# Reading a nanobody's interface with an AadA domain protein

Our starting design is a 114-residue nanobody that sits against a mostly helical surface of its target, an adenylyltransferase AadA C-terminal domain-containing protein from Clostridium.

Target: MYFDISNAREEIIELRMYTILNLCRVLYYLKENVICSKKEGGQWACSNLPKEYIKTVEKALNCYEKGEEANFNEKGLVNFADFIMNNIDNYFNSEVK

Starting binder: QVQLVESGGGLVQVGGSLRLSCVVSGSISSLAVIGWYRQAPGKRREMVADIALNVLPDYAGSVKGRFTISRDNAKKTSYLQMNNVKPEDTGVYYCRLMGTGSYWGQGTQVTVSS

Predicted complex (target, then binder):
Amino acid sequence: MYFDISNAREEIIELRMYTILNLCRVLYYLKENVICSKKEGGQWACSNLPKEYIKTVEKALNCYEKGEEANFNEKGLVNFADFIMNNIDNYFNSEVK
Amino acid sequence: QVQLVESGGGLVQVGGSLRLSCVVSGSISSLAVIGWYRQAPGKRREMVADIALNVLPDYAGSVKGRFTISRDNAKKTSYLQMNNVKPEDTGVYYCRLMGTGSYWGQGTQVTVSS
């Protein structure tokens, strides 16, 4: 993936915003069978996830809705990604059994 | 290496329909998001639609109710069904894959004529 690495920084920031919100949408769908927008997925997450993840989602929502630049805390991003991916993986494994 | 190739663009009359296709070469995760963006002359590129998990579409307000996005993971293809097209839908339409990286196609021109 040589081409992907050469432009990584700006794409990673944009990807983080879209990735955060799309993971929220996926989790909302899996838990409540709701088809939602990126905005609605993020709003649901702010009301439904543990408090330690809410700041990360709020930053992604502000970037998405308001065009604001975001400084994503790297530790917060890793914790969020781990939490969401574990919940999604456990859900798929539970459903496939 | 992932590549995206759009097709199906062309000339369409106001109120008509057009179906765009985006074929992805390489592996696609089921969690990857496929999107369609467009750029009119003199304007910034804007999101039109994206889809996650084949069942989670999201649309720009200007196309909601008129456009439908879908994807077929077996064929590694996303479709954008454009119905009731308007002059403001004119532009170059780009397919985008968002997953472990971000990849763009080369674009396909859509021109809406009265």

Residues are numbered sequentially along each chain, not by an antibody scheme. The binder's CDR2 lies across target Arg25, Val26, Tyr29, Ile35 and Lys38. CDR1 reaches target Asn22 and Met85, while CDR3 meets target Glu14, Leu15 and Tyr18.

Every structure and effect here comes from a computed prediction of the interface, not from measurement. Each variant is compared with its parent, the best design so far, and its substitutions are kept only if it does better.

## Ala52Ile and Pro57Ala

Binder Ala52 has no steady contact, while Pro57 hydrogen-bonds through its backbone to target Arg25. What do Ala52Ile and Pro57Ala do to the predicted strength of the complex? They strengthen it, making this variant the parent.

Ile52 rests against target Val26, and Ala57 only grazes Arg25. Binder Arg44 gains a salt bridge to target Glu10, and binder Met47 meets target Tyr18. The larger isoleucine plausibly buries more nonpolar surface, though neither substitution is tested alone.

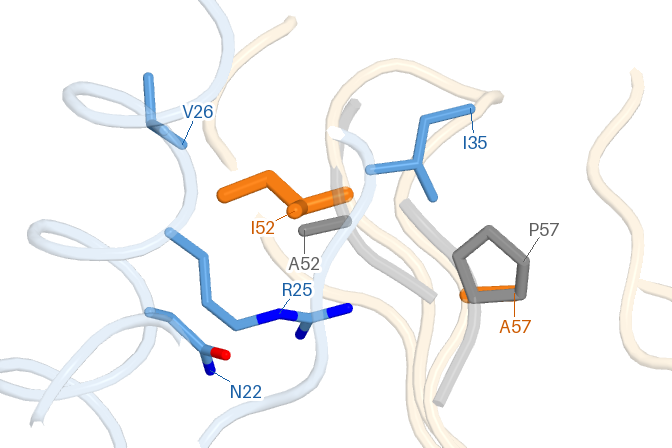
Ala52Ile and Pro57Ala near target Arg25 and Val26, with old side chains gray, new ones orange and target residues blue. The close-ups each come from a single predicted structure, whose polar contacts are dashed; the text follows the consensus of the predictions, so the two can differ.

## Ile52Leu and Val55Ser

Binder Ile52 touches target Val26, and binder Val55 touches target Tyr29. Are Ile52Leu and Val55Ser bad news for predicted binding? Yes, very bad.

Leu52 still reaches Val26, but Ser55 merely brushes target Tyr29 and Ile35, and binder Met47 leaves target Tyr18. A small, polar serine probably covers this hydrophobic patch poorly.

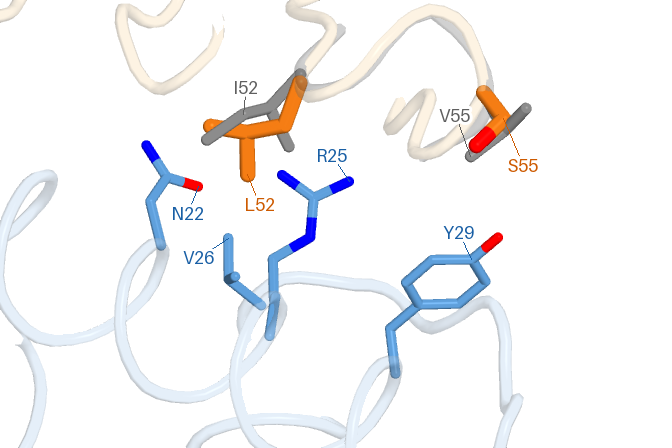
Ile52Leu and Val55Ser beside target Val26 and Tyr29.

## Leu31Phe and Leu53Ile

Binder Leu31 lies against target Met85 and Phe92, and binder Leu53 against target Val26 and Tyr29. After Leu31Phe and Leu53Ile, does predicted binding go down? It does.

Phe31 meets target Val26, Ile88 and Phe92, Ile53 keeps only Tyr29, and binder Tyr37 loses target Tyr18. Both replacements are hydrophobic, so shape is the likelier problem.

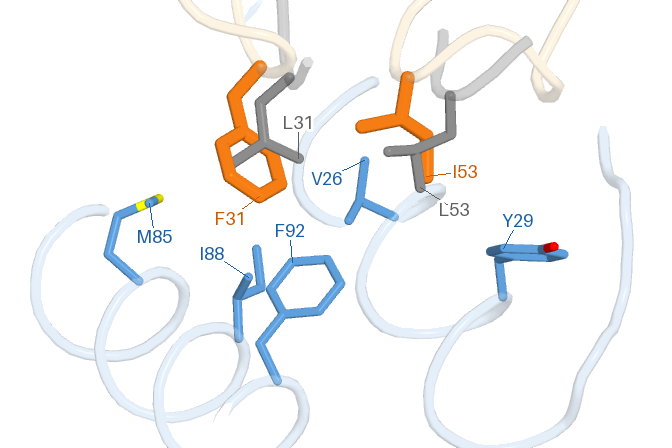
Leu31Phe and Leu53Ile among target Val26, Tyr29, Met85, Ile88 and Phe92.

## Leu56Tyr and Arg96Tyr

Binder Leu56 nestles among target Arg25, Val26, Tyr29 and Ile35, its backbone hydrogen-bonded to Arg25. Binder Arg96 forms a salt bridge with target Glu14. What do Leu56Tyr and Arg96Tyr do to the modelled complex? They weaken it.

The pose shifts, rearranging contacts elsewhere. Tyr56 keeps the backbone bond but lies against target Ile35, Cys36 and Ser37, while Tyr96 skims target Thr19. The ring may be too bulky for leucine's niche.

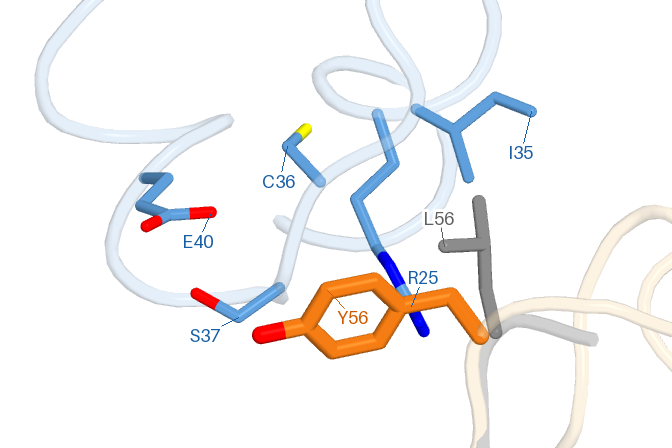
Leu56Tyr near target Arg25, Ile35 and Ser37, with the parent overlaid on the new pose.

## Asp50Ser and Leu56Pro

Binder Asp50 forms salt bridges with target Arg25 and Lys38, near Leu56 in its niche. Do Asp50Ser and Leu56Pro spell trouble for predicted binding? Yes, serious trouble.

The binder cannot be placed reliably, so we can only infer why: serine lacks the charge, and proline constrains the backbone while offering less reach.

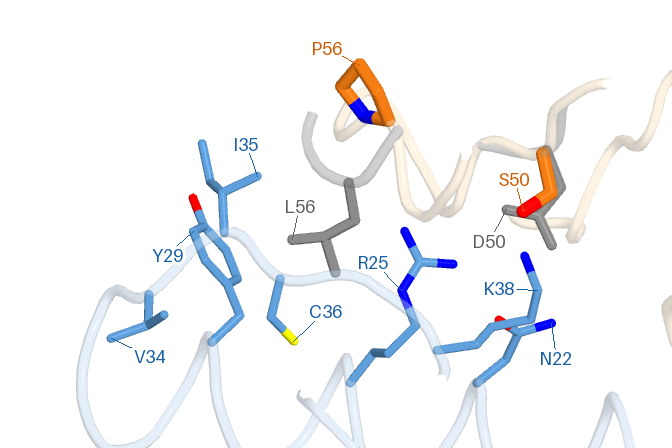
Asp50Ser and Leu56Pro laid onto the parent's pose, near target Arg25 and Lys38.

## Asp50Ile and Leu56Trp

The same two binder residues both engage target Arg25. With Asp50Ile and Leu56Trp, does predicted binding fall? Yes, steeply.

No dependable pose emerges. Isoleucine cannot balance the target's positive charges, and tryptophan may crowd the niche.

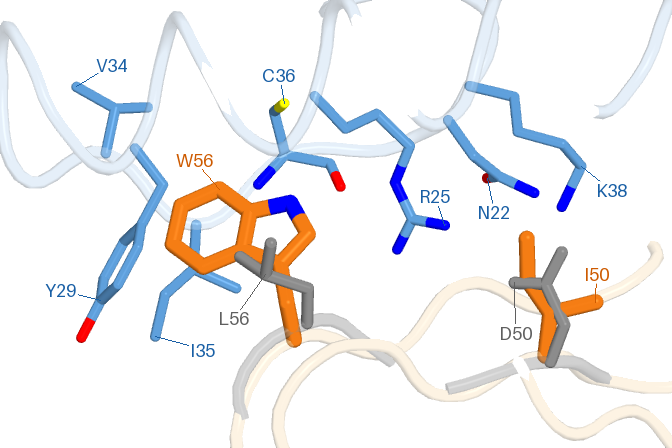
Asp50Ile and Leu56Trp laid onto the parent's pose, near target Arg25, Tyr29 and Lys38.

## Leu56Trp and Arg96Tyr

Return to binder Leu56 in its niche and Arg96 paired with target Glu14. What do Leu56Trp and Arg96Tyr do to expected affinity? They reduce it greatly.

The binder's placement becomes uncertain. Since the earlier Tyr56 variant also carries Arg96Tyr and suffers less, tryptophan appears the poorer fit at 56, probably through its size.

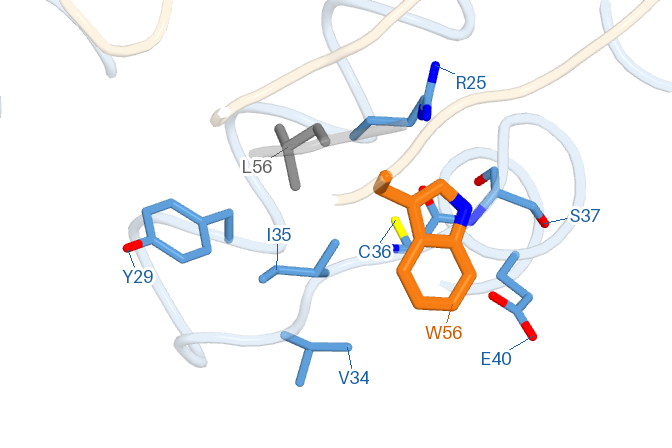
Leu56Trp beside target Arg25, Tyr29 and Ile35.

## Leu53Phe and Arg96Ser

Binder Leu53 covers target Val26 and Tyr29, and binder Arg96 holds its salt bridge. Are Leu53Phe and Arg96Ser bad news for predicted binding? Neither good nor bad, so the parent stays.

Phe53 keeps both partners, Ser96 has no steady contact, and binder Leu56 loses Val26. The bridge to target Glu14 may be dispensable, unless phenylalanine compensates for its loss.

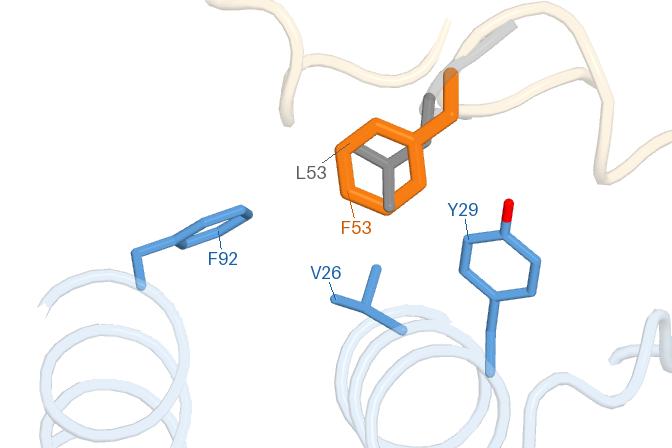
Leu53Phe beside target Val26, Tyr29 and Phe92.

## Val55Phe and Ala57Glu

Binder Val55 leans on target Tyr29, and binder Ala57 grazes target Arg25. After Val55Phe and Ala57Glu, does computed binding drop? Yes, sharply.

There is no trustworthy pose to explain it. Glutamate near arginine sounds attractive, but either new side chain may be hard to accommodate.

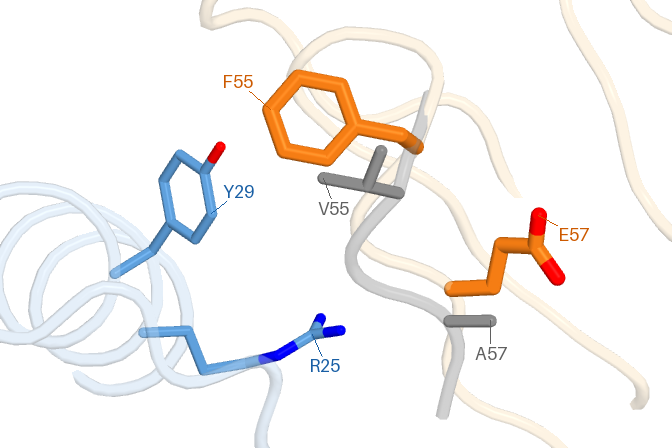
Val55Phe and Ala57Glu near target Arg25 and Tyr29.

## Met98Trp and Ser102Phe

Binder Met98 and Ser102 both touch target Leu15, and the methionine also reaches target Tyr18. How do Met98Trp and Ser102Phe affect the complex's predicted strength? They lower it.

Trp98 keeps Leu15 but trades Tyr18 for target Thr19, while Phe102 finds no steady partner. Large rings presumably help only where the surface can receive them.

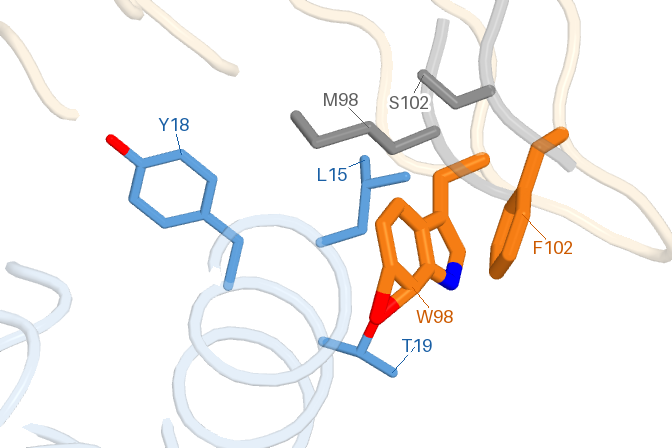
Met98Trp and Ser102Phe near target Leu15, Tyr18 and Thr19.

## Leu56Ile, Asp58Trp and Met98Trp

Binder Asp58 touches target Ser37 and holds target Lys38 by a salt bridge and a hydrogen bond to its backbone. Binder Leu56 and Met98 sit as before. Are Leu56Ile, Asp58Trp and Met98Trp harmful to predicted binding? Yes, severely.

The pose is unresolved. Tryptophan cannot reproduce aspartate's pairing with lysine, a plausible cause, though all three substitutions could contribute.

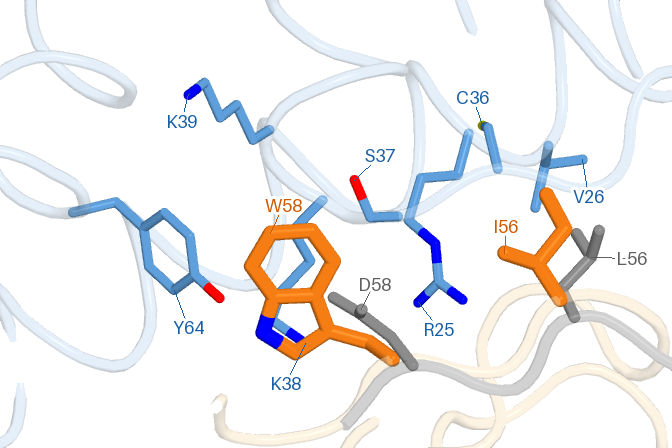
Leu56Ile and Asp58Trp laid onto the parent's pose, near target Arg25, Ser37 and Lys38.

## Asn54Val and Ala57Pro

Binder Asn54 has no steady partner, and Ala57 just reaches target Arg25. With Asn54Val and Ala57Pro, does predicted binding decline? Yes, it declines.

Pro57 regains its backbone bond to Arg25, but binder Asp50 loses its salt bridge there, as does binder Arg96 with target Glu14. Proline's rigidity may disturb its neighbours, which would fit the first variant, although Val54 could matter too.

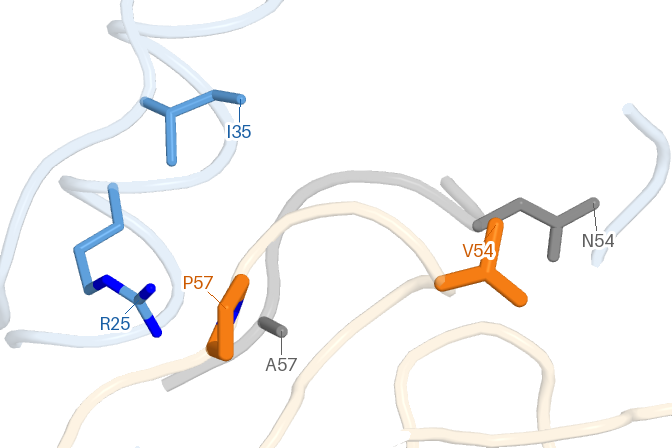
Asn54Val and Ala57Pro with target Arg25 and Ile35.

## Val33Ala and Thr100Ser

Binder Val33 rests on target Asn22, while binder Thr100 makes no steady contact. What do Val33Ala and Thr100Ser do to the modelled complex? They strengthen it, and both pass into the parent.

Ala33 hardly reaches Asn22, and Ser100 has no steady partner, so their own contacts do not explain the gain.

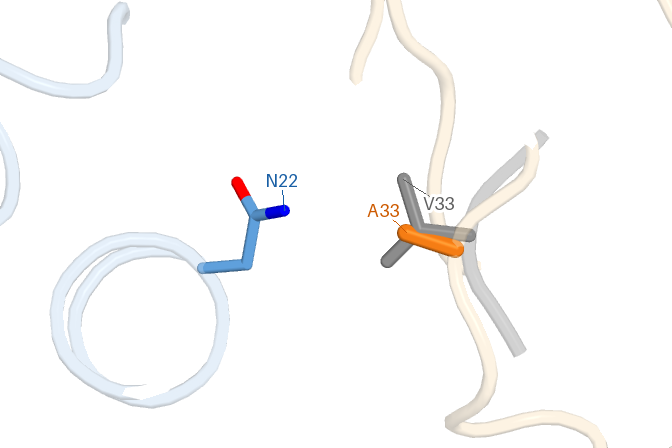
Val33Ala beside target Asn22.

## Asp50Met, Leu56Ile and Ser102Ile

In this parent, binder Asp50 hydrogen-bonds to target Asn22 besides making its salt bridges. Binder Leu56 fills its niche, and Ser102 touches target Leu15. Are Asp50Met, Leu56Ile and Ser102Ile bad news for expected affinity? Yes, it falls a long way.

No convincing placement results. Lost charge at 50 is again a suspect, as is isoleucine's branching close to the backbone at 56.

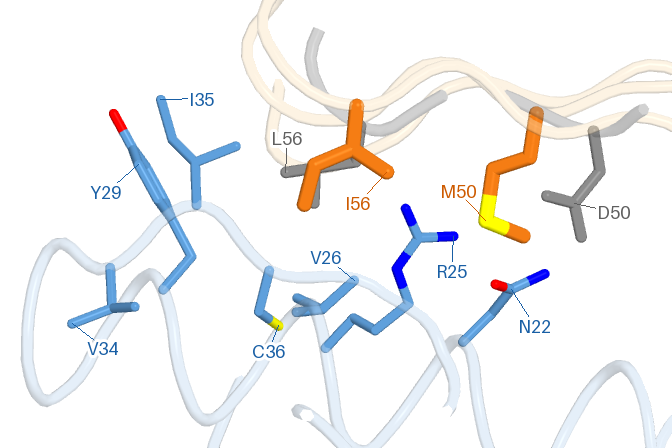
Asp50Met and Leu56Ile near target Asn22, Arg25 and Ile35.

## Ala32Ser, Val55Leu and Gly101Leu

In the binder, Ala32 lacks a steady contact, Val55 meets target Tyr29, and Gly101 brushes target Leu15. After Ala32Ser, Val55Leu and Gly101Leu, does predicted binding go down? No, it goes up, and this variant becomes the parent.

Leu55 spans target Tyr29 and Ile35, although binder Leu53 loses Tyr29. Ser32 and Leu101 add no contacts, so longer hydrophobic reach at 55 is a possible explanation, though it is not isolated.

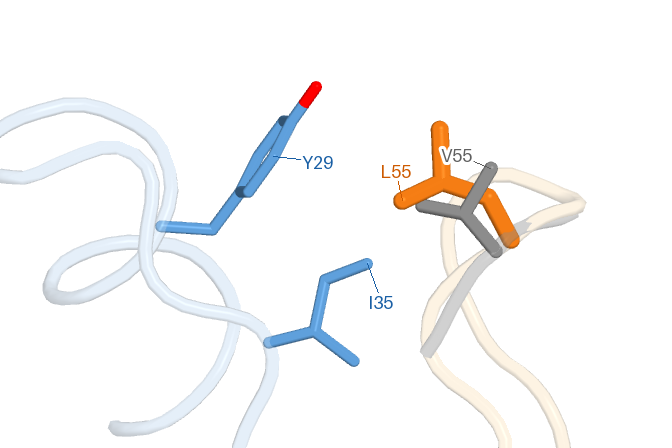
Val55Leu beside target Tyr29 and Ile35.

## Ala57Asp, Asp58Gly and Arg96Gln

Binder Ala57 now bonds through its backbone to target Arg25, while binder Asp58 and Arg96 pair with target Lys38 and Glu14. What do Ala57Asp, Asp58Gly and Arg96Gln do to predicted binding? They weaken it drastically.

The binder finds no reliable position. An acid at 57 apparently cannot stand in for the one at 58, and glycine may loosen the backbone.

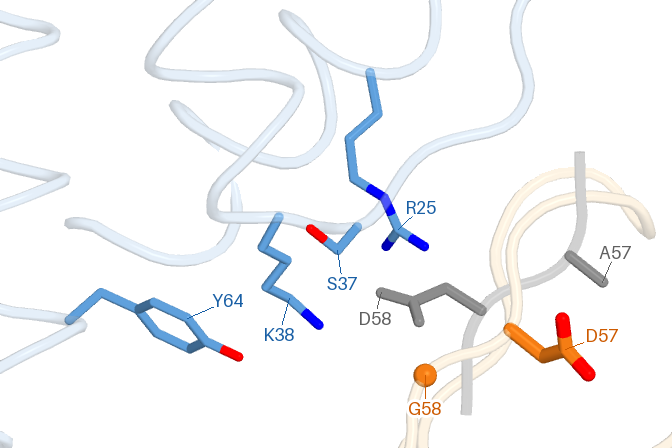
Ala57Asp and Asp58Gly near target Arg25, Ser37 and Lys38.

## Leu55Ser, Leu56Glu and Asp58Glu

Binder Leu55 and Leu56 cover target Tyr29 and Ile35, and binder Asp58 holds target Lys38. Do Leu55Ser, Leu56Glu and Asp58Glu hurt computed binding? Yes, badly.

The binder adopts a different pose, with Ser55 disengaged. Glu56 forms a salt bridge with target Arg25, and Glu58 keeps aspartate's contacts while adding a hydrogen bond to target Tyr64. These polar gains seemingly cannot repay the lost hydrophobic packing.

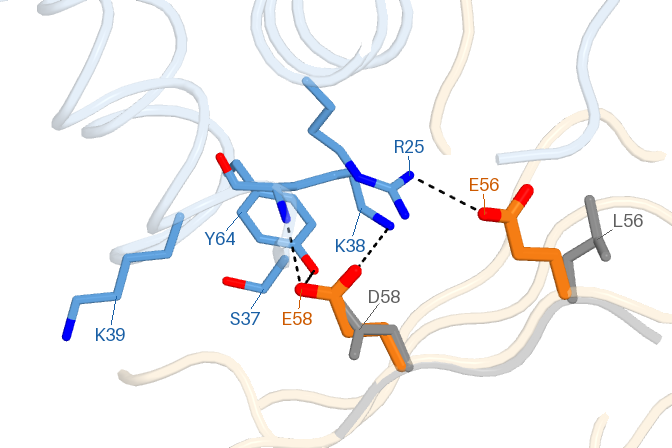
Leu56Glu and Asp58Glu near target Arg25, Lys38 and Tyr64, with the parent overlaid on the new pose.

## Met98Glu and Gly99Asp

Binder Met98 rests on target Leu15, and binder Gly99 skims target Leu15 and Thr19. After Met98Glu and Gly99Asp, does predicted binding fall? Yes, by a wide margin.

In a shifted pose, Glu98 touches target Tyr18, hydrogen-bonds to Asn22 and pairs with Lys38, while binder Asp50 loses its Asn22 bond and its packing against Lys38. Asp99 lands near target Glu11. Probably one new acid competes with Asp50 while the other is repelled.

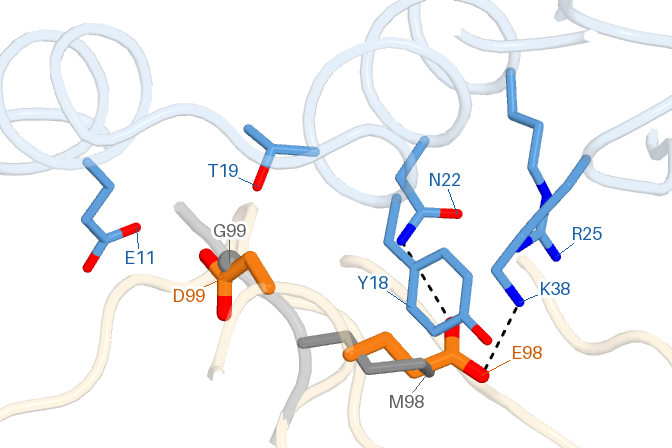
Met98Glu and Gly99Asp near target Glu11, Asn22 and Lys38, with the parent overlaid on the new pose.

## What this target wants

The best design carries Ala32Ser, Val33Ala, Ala52Ile, Val55Leu, Pro57Ala, Thr100Ser and Gly101Leu. Its predicted binding is far better than the starting design's, with moderate confidence in the modelled interface.

Final binder: QVQLVESGGGLVQVGGSLRLSCVVSGSISSLSAIGWYRQAPGKRREMVADIILNLLADYAGSVKGRFTISRDNAKKTSYLQMNNVKPEDTGVYYCRLMGSLSYWGQGTQVTVSS

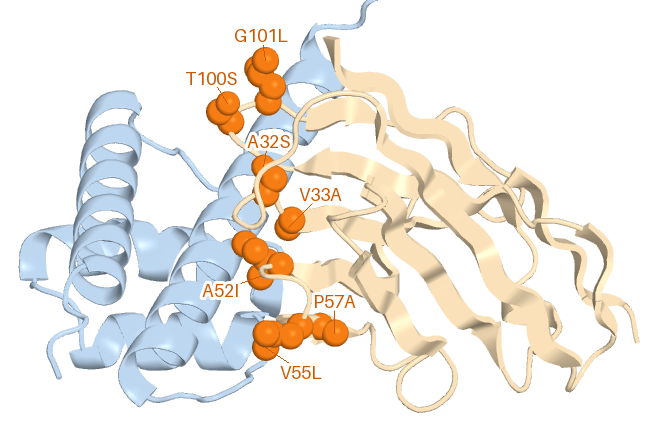
The final complex, with the target pale blue, the binder pale orange and side chains that differ from the start as orange spheres.

The predictions favor an interface carried by CDR2. They favor aspartates at binder positions 50 and 58, facing the target's positive Arg25 and Lys38 site, alongside binder Ile52 and leucines at 53, 55 and 56 over target Val26, Tyr29 and Ile35. Phenylalanine also seems tolerable at 53. Every variant replacing Asp50, Leu56 or Asp58 fares worse, though always with other substitutions present.

Around that core, the predictions favor small residues at binder positions 33 and 57, and methionine at 98 against target Leu15. They argue against serine at 55, large rings at 56, and added acids at 56, 57, 98 or 99, even where those acids make a new salt bridge.